# Mutating a minibinder against a Pseudomonas prophage protein

The starting design is an 80-residue minibinder that lays its first strand alongside a strand of its target, the Mu-like prophage FluMu N-terminal domain-containing protein from Pseudomonas.

Target sequence: MAKPIKGDSAEQSAPPVVAQVKYRDTVYRTRTLILQGGRALPVKAFTVAVNQDDEQALAYLAAHPDLELIQE

Starting binder: GPNDSAREMRKVLRAFVISKRRIARVYGVNLNSPYVEVTGDYDPKTRILILRMKVDGRYRYKAVFDLNTRRLTVRRLPPQ

Computed backbone of the complex, before any changes:
């Protein structure tokens, strides 16, 4: 009985990963942030996460006085 | 459930539009201007939406929309 060994095919079949940037909400455990144009970002468990290429959201989160960047 | 959450968000986004338009109407703001930015904070516990409008990089106006009472107040923010 032969067991094929594929060292990298499972990694290659994974969905594309977009790195997330996370901010801590220092005031609310839960709220909804609404950006220009009506786009909503959920804060859950004192955390909001957005894709690293999300320029609109990143600019908003960085400027928000209640939010702190989470560096991991 | 999930239908309740989606229905609530539709009410919040409607309130956001109403609040934005009320500020523009009361204070004569051109919402199509690239120098106007409108953002909001919605607290699901209290069901209060706070909307803030920036003009030329400065926060100039605020609206508070209470989804429970459907009361909307708008005001000019002090100069900073």
């Amino acid at each position: 009985m032969a067991k094929p060994i594929k060292g990298d095919s499972a990694e290659q079949s994974a969905p594309p990963v977009v790195a997330q940037v996370k901010y801590r909400d220092t005031v609310y455990r839960t709220r909804t942030l609404i950006l220009q144009g009506g786009r909503a970002l959920p804060v859950k468990a004192f955390t909001v996460a957005v894709n690293q290429d999300d320029e609109q959201a990143l600019a908003y989160l960085a400027a928000h006085p209640d939010l702190e960047l989470i560096q991991e | 459930g999930p239908n309740d959450s989606a229905r609530e968000m539709r009410k919040v986004l409607r309130a956001f539009v109403i609040s934005k338009r009320r500020i523009a109407r009361v204070y004569g703001v051109n919402l199509n201007s690239p120098y106007v930015e409108v953002t909001g904070d919605y607290d699901p516990k209290t069901r209060i939406l706070i909307l803030r409008m920036k003009v030329d990089g400065r926060y100039r106006y605020k609206a508070v929309f209470d989804l429970n009472t459907r009361r909307l107040t708008v005001r000019r923010l002090p100069p900073q």

Binder residues V38, G40 and Y42 pair through backbone hydrogen bonds with target Q36, I34 and T32, and binder D41 forms a salt bridge with target R31. From the binder's first helix, M9 rests on target T32, while L13 and F16 cover target I34.

Every structure and effect on binding here comes from computation rather than experiment. Each mutant is made from and compared with the parent sequence, the best design so far.

## Y42Q

Problem: Binder Y42 both pairs with and packs against target T32. Can I order Y42Q without worrying about losing binding?

Solution: No, predicted binding drops sharply. Glutamine keeps the backbone bond but loses the packing, which suggests that the ring matters.

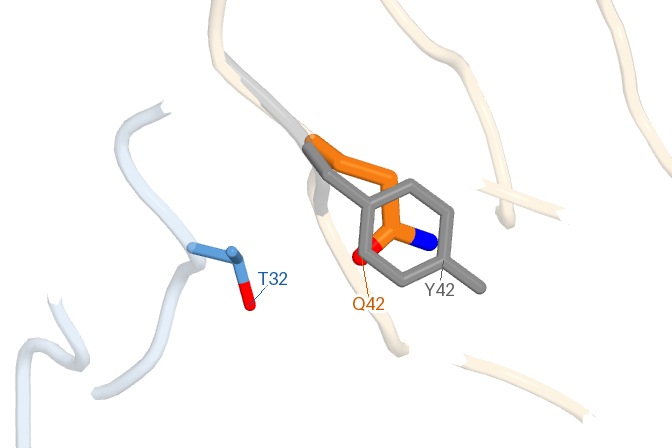
Y42Q beside target T32, with the old side chain gray, the new one orange and the target blue. Here and below, any dashes link polar atoms that lie close in one sampled model; the description keeps to bonds found in a majority of the models.

## G40I

Problem: Binder G40 pairs with the backbone of target I34. What does G40I do to target engagement?

Solution: Engagement is predicted to be far weaker. The mutant has no reliable placement on the target, perhaps because a branched side chain cannot fit where glycine sits.

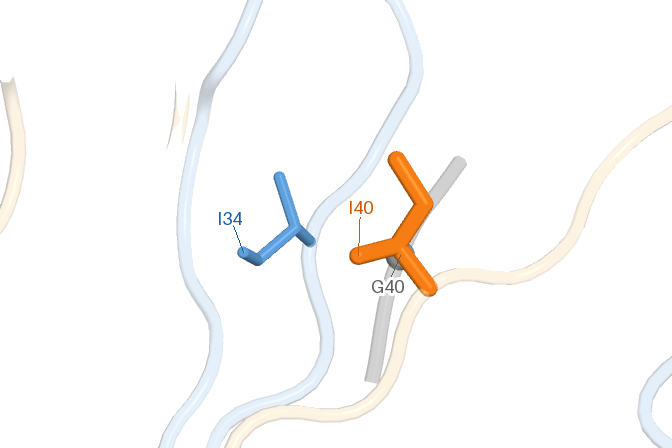
G40I beside target I34.

## F65Y

Problem: Binder F65, on the third strand, has no lasting target contact. Does F65Y strengthen or weaken the complex?

Solution: Neither, in the prediction. Tyrosine makes no steady contact either, so its hydroxyl probably adds nothing to the interface.

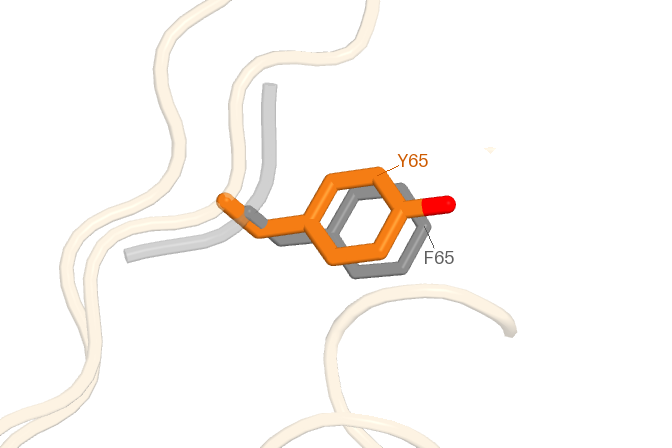
F65Y, with no target residue near enough to draw.

## M9I

Problem: Binder M9 leans on target T32. Is M9I safe to order?

Solution: Yes, binding is expected to hold steady. Isoleucine touches the same threonine, so either hydrophobic side chain seems adequate. The parent sequence keeps methionine.

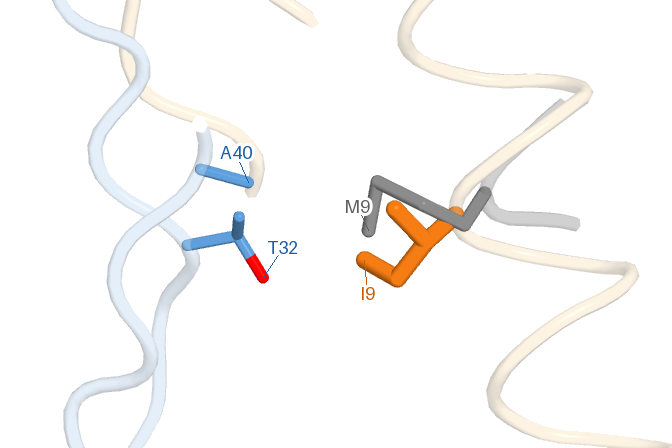
M9I with target T32 and A40.

## F16Y

Problem: Binder F16 lies against target I34 and G38. How does F16Y affect engagement?

Solution: Predicted engagement is stronger, and F16Y joins the parent sequence. Tyrosine keeps both contacts, while binder L13 loses its packing on target I34. These contacts do not explain the gain.

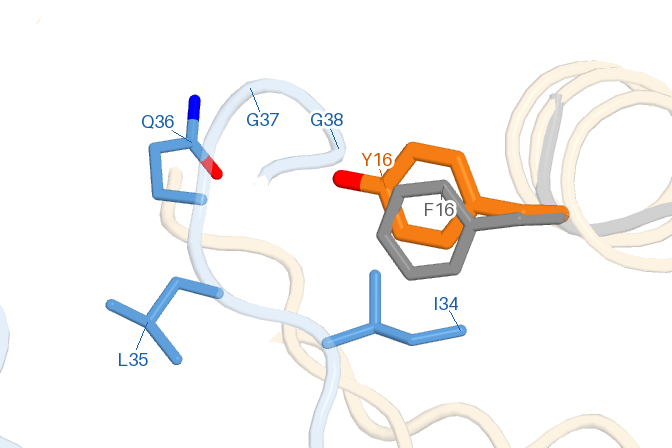
F16Y with the target stretch from I34 to G38.

## Y42D

Problem: Binder Y42 has its backbone bond and packing with target T32. Does Y42D strengthen or weaken the complex?

Solution: It greatly weakens the modelled complex, and no dependable bound arrangement emerges. Short, charged aspartate is probably a poor substitute for a broad aromatic surface, and it also tends to disfavor strands.

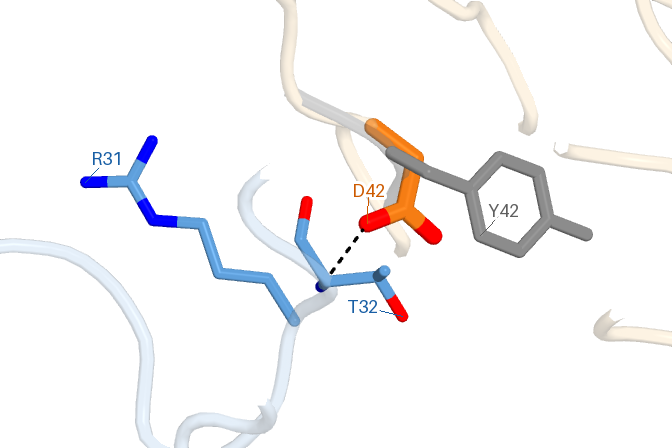
Y42D with target R31 and T32.

## D41E

Problem: In the parent sequence, binder D41 forms a salt bridge with target R31 and hydrogen bonds with target Y60 and H64. Can I order D41E without losing binding?

Solution: Yes, predicted binding improves, and D41E is carried forward. Glutamate keeps the links to R31 and H64, loses the Y60 bond and approaches the negatively charged target D66. Its longer reach may give the remaining bonds better geometry.

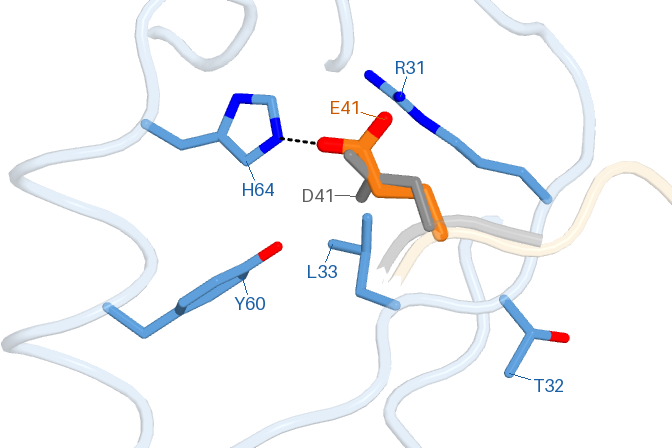
D41E with target residues including R31, Y60 and H64.

## V38A

Problem: The backbone of binder V38 hydrogen-bonds to target Q36, partly through strand pairing. What does V38A mean for engagement?

Solution: Computed engagement is stronger, so V38A enters the parent sequence. Alanine loses the backbone-to-backbone pairing but still bonds to Q36, and binder Y16 gains a hydrogen bond to the backbone of target G37. A smaller side chain may let that tyrosine settle closer.

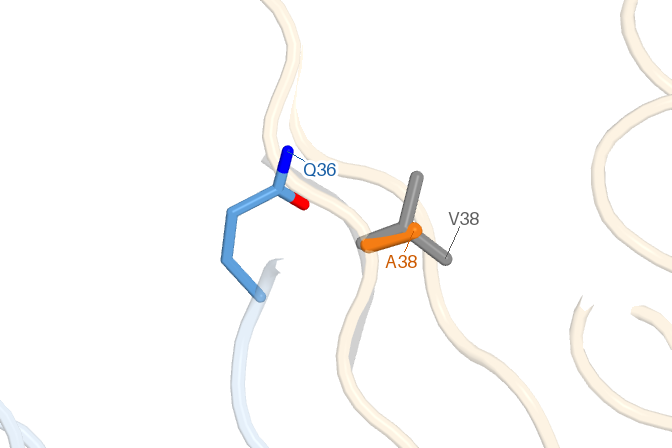
V38A beside target Q36.

## D43L

Problem: Binder D43, at the end of the first strand, touches target Y28. Does D43L strengthen or weaken the complex?

Solution: It is predicted to do neither. Leucine packs against target Y28 and R31, but binder E41 loses its bond to target H64. The changes may cancel, and aspartate stays.

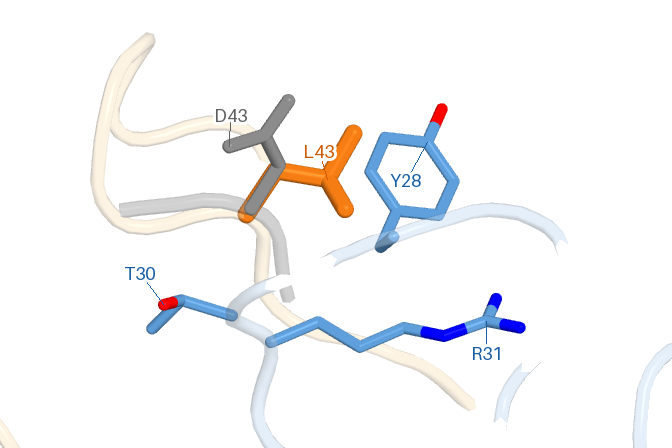
D43L with target Y28, T30 and R31.

## Y42E

Problem: Binder Y42 still rests against target T32. Can I order Y42E and keep binding intact?

Solution: No, binding is expected to drop. The backbone bond survives and binder P44 gains contact with target R31, but the packing on T32 disappears. Glutamate apparently cannot replace the ring's surface.

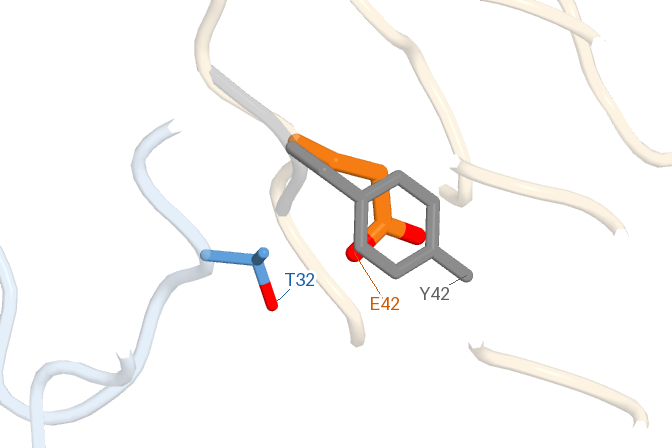
Y42E beside target T32.

## R47K

Problem: Binder R47, on the second strand, makes no persistent target contact. What happens to engagement with R47K?

Solution: Essentially no change is predicted. Lysine preserves the charge and likewise stays off the interface, which probably explains the tolerance. The parent sequence keeps arginine.

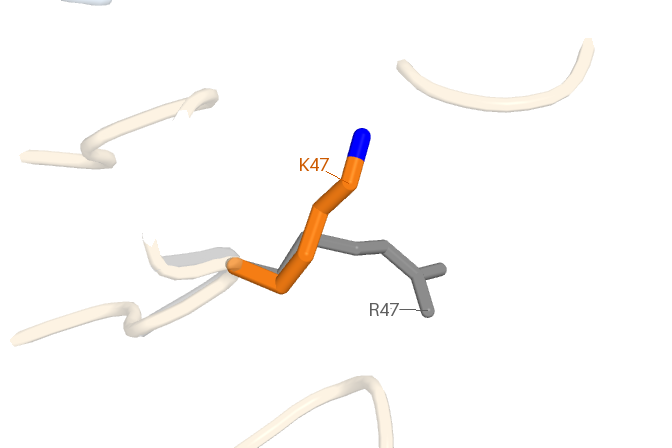
R47K, with no target residue close enough to show.

## E41R

Problem: Binder E41 bonds with target R31 and H64, near target D66. Does E41R strengthen or weaken the complex?

Solution: It weakens the predicted complex severely. Arginine hydrogen-bonds to target Y28 and packs against Y28 and R31, but the binder shifts and its D43 loses contact with Y28. Replacing a salt bridge with repulsion from R31 is the likely cause.

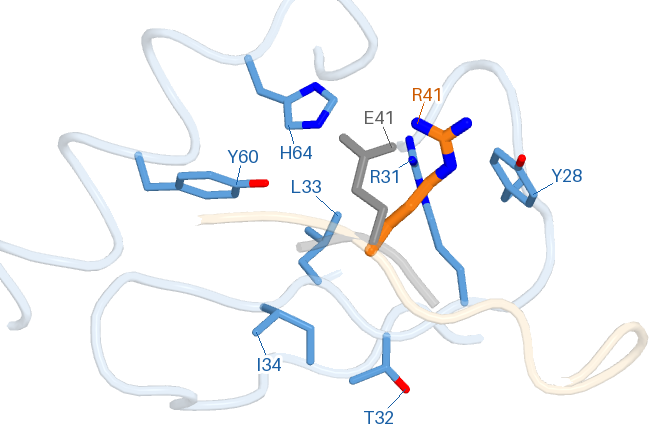
E41R with target residues including Y28, R31 and H64.

## E37I

Problem: Binder E37, on the first strand, lies against target Q36. Can I order E37I without sacrificing binding?

Solution: Yes, computed binding stays about level. Isoleucine makes the same contact, suggesting that the charge contributes little here. The mutation is not carried forward.

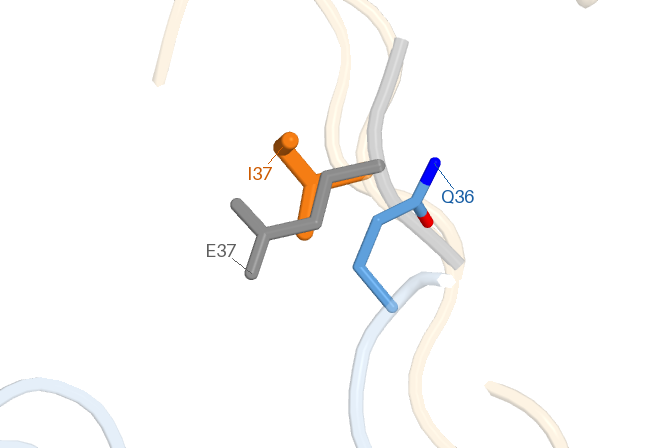
E37I beside target Q36.

## A38W

Problem: Binder A38 bonds through its backbone to target Q36. What is the consequence of A38W for engagement?

Solution: Predicted engagement is much weaker. Strand pairing with Q36 returns, but binder Y16 loses its bond to target G37, and binder T39 comes off target L35. The bulky indole probably pushes neighboring parts of the interface out of place.

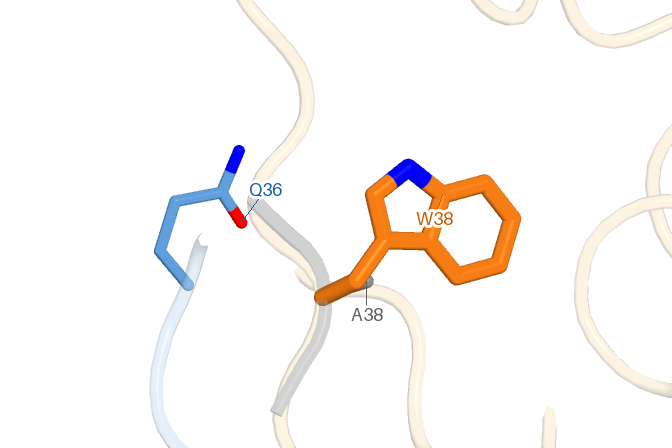
A38W beside target Q36.

## Y42Q in the current parent sequence

Problem: Binder Y42 contacts target T32 as before, now with F16Y+V38A+D41E in place. Does Y42Q strengthen or weaken this complex?

Solution: The prediction is that it weakens it. Glutamine again keeps the backbone bond and loses the packing. A new contact between binder P44 and target R31 seems too little to compensate.

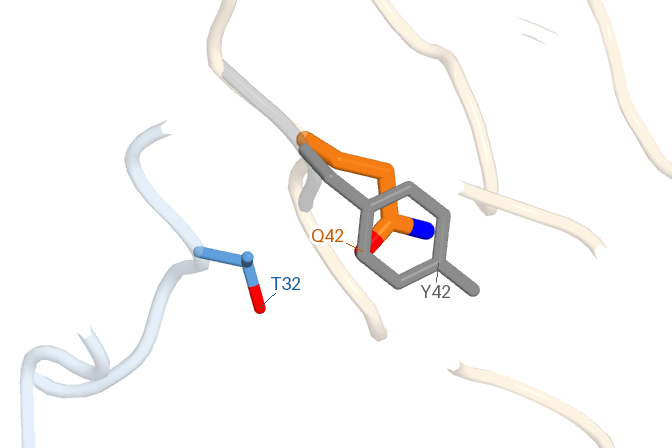
Y42Q beside target T32.

## E41D

Problem: Binder E41 links to target R31 and H64, close to the like charge of target D66. Can I safely order E41D?

Solution: No, predicted binding falls. Aspartate keeps both links and is no longer close to D66, so the contacts alone do not explain the loss. Glutamate's extra length may again be the difference.

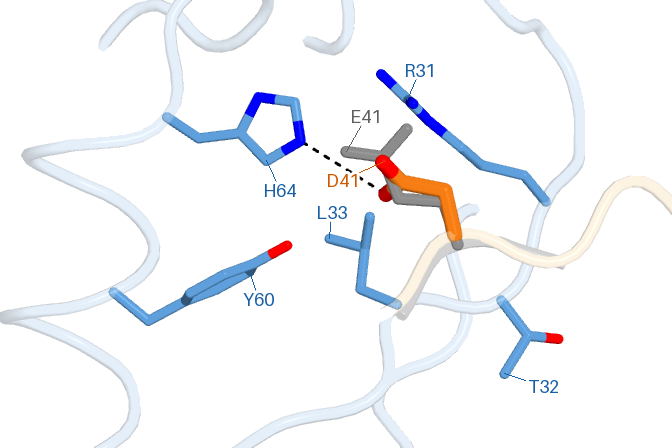
E41D with target residues including R31, Y60 and H64.

## E41Y

Problem: Binder E41 has a salt bridge to target R31 and a hydrogen bond to target H64. How does E41Y change engagement?

Solution: Modelled engagement is about the same, and glutamate stays. Tyrosine gives up both bonds, but it hydrogen-bonds to target Y28 and packs against target Y28, R31 and L33. Binder T39 also gains contact with target Q36. These additions seem to offset the lost salt bridge.

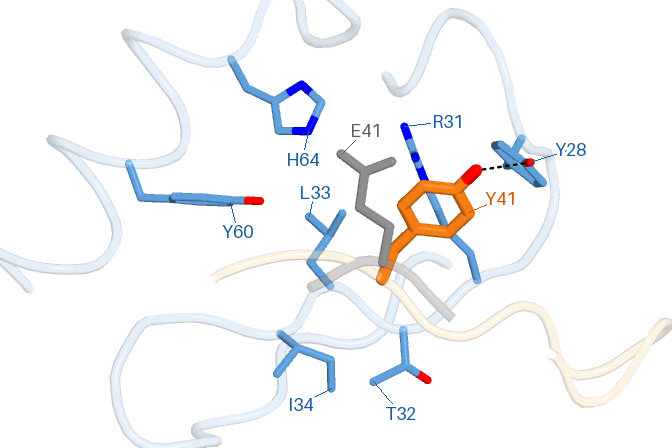
E41Y with target residues including Y28, R31 and L33.

## The final design: F16Y+V38A+D41E

The best design carries F16Y+V38A+D41E. It has a confidently modelled interface and is predicted to bind far better than the start.

Final binder: GPNDSAREMRKVLRAYVISKRRIARVYGVNLNSPYVEATGEYDPKTRILILRMKVDGRYRYKAVFDLNTRRLTVRRLPPQ

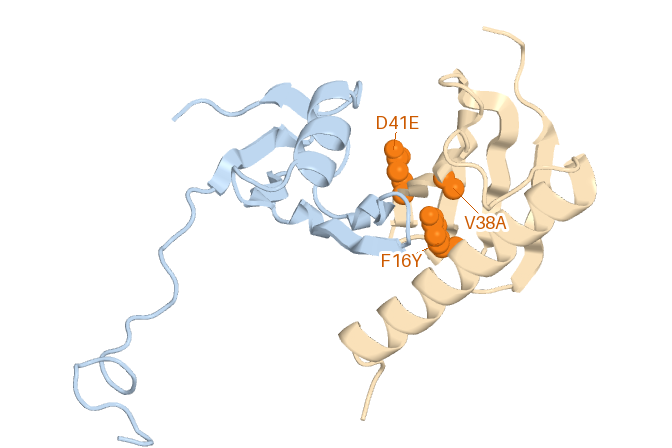
The final complex, with the target pale blue, the binder pale orange and the side chains changed by F16Y+V38A+D41E as orange spheres.

## What this target wants from a binder

The predictions favor a binder strand paired with target T32 and I34, with a helix covering the same stretch. On that helix, binder position 9 accepts methionine or isoleucine, and L13 touches target I34 and G38 in the final design. Position 16 favors tyrosine, which can both pack and hydrogen-bond to target G37.

Along the binder strand, the predictions favor small residues at 38 and 40, alanine and glycine respectively, with T39 between them resting on target L35 and Y60. Tyrosine at 42 beats every replacement tried. Position 41 does best with glutamate facing target R31 and H64, or about equally well with tyrosine packing nearby. Positions 37, 43, 47 and 65 each tolerate the one substitution tried.

The predicted liabilities in the binder are bulk at 38 or 40, arginine at 41 beside target R31, and glutamine or an acidic residue in place of the ring at 42.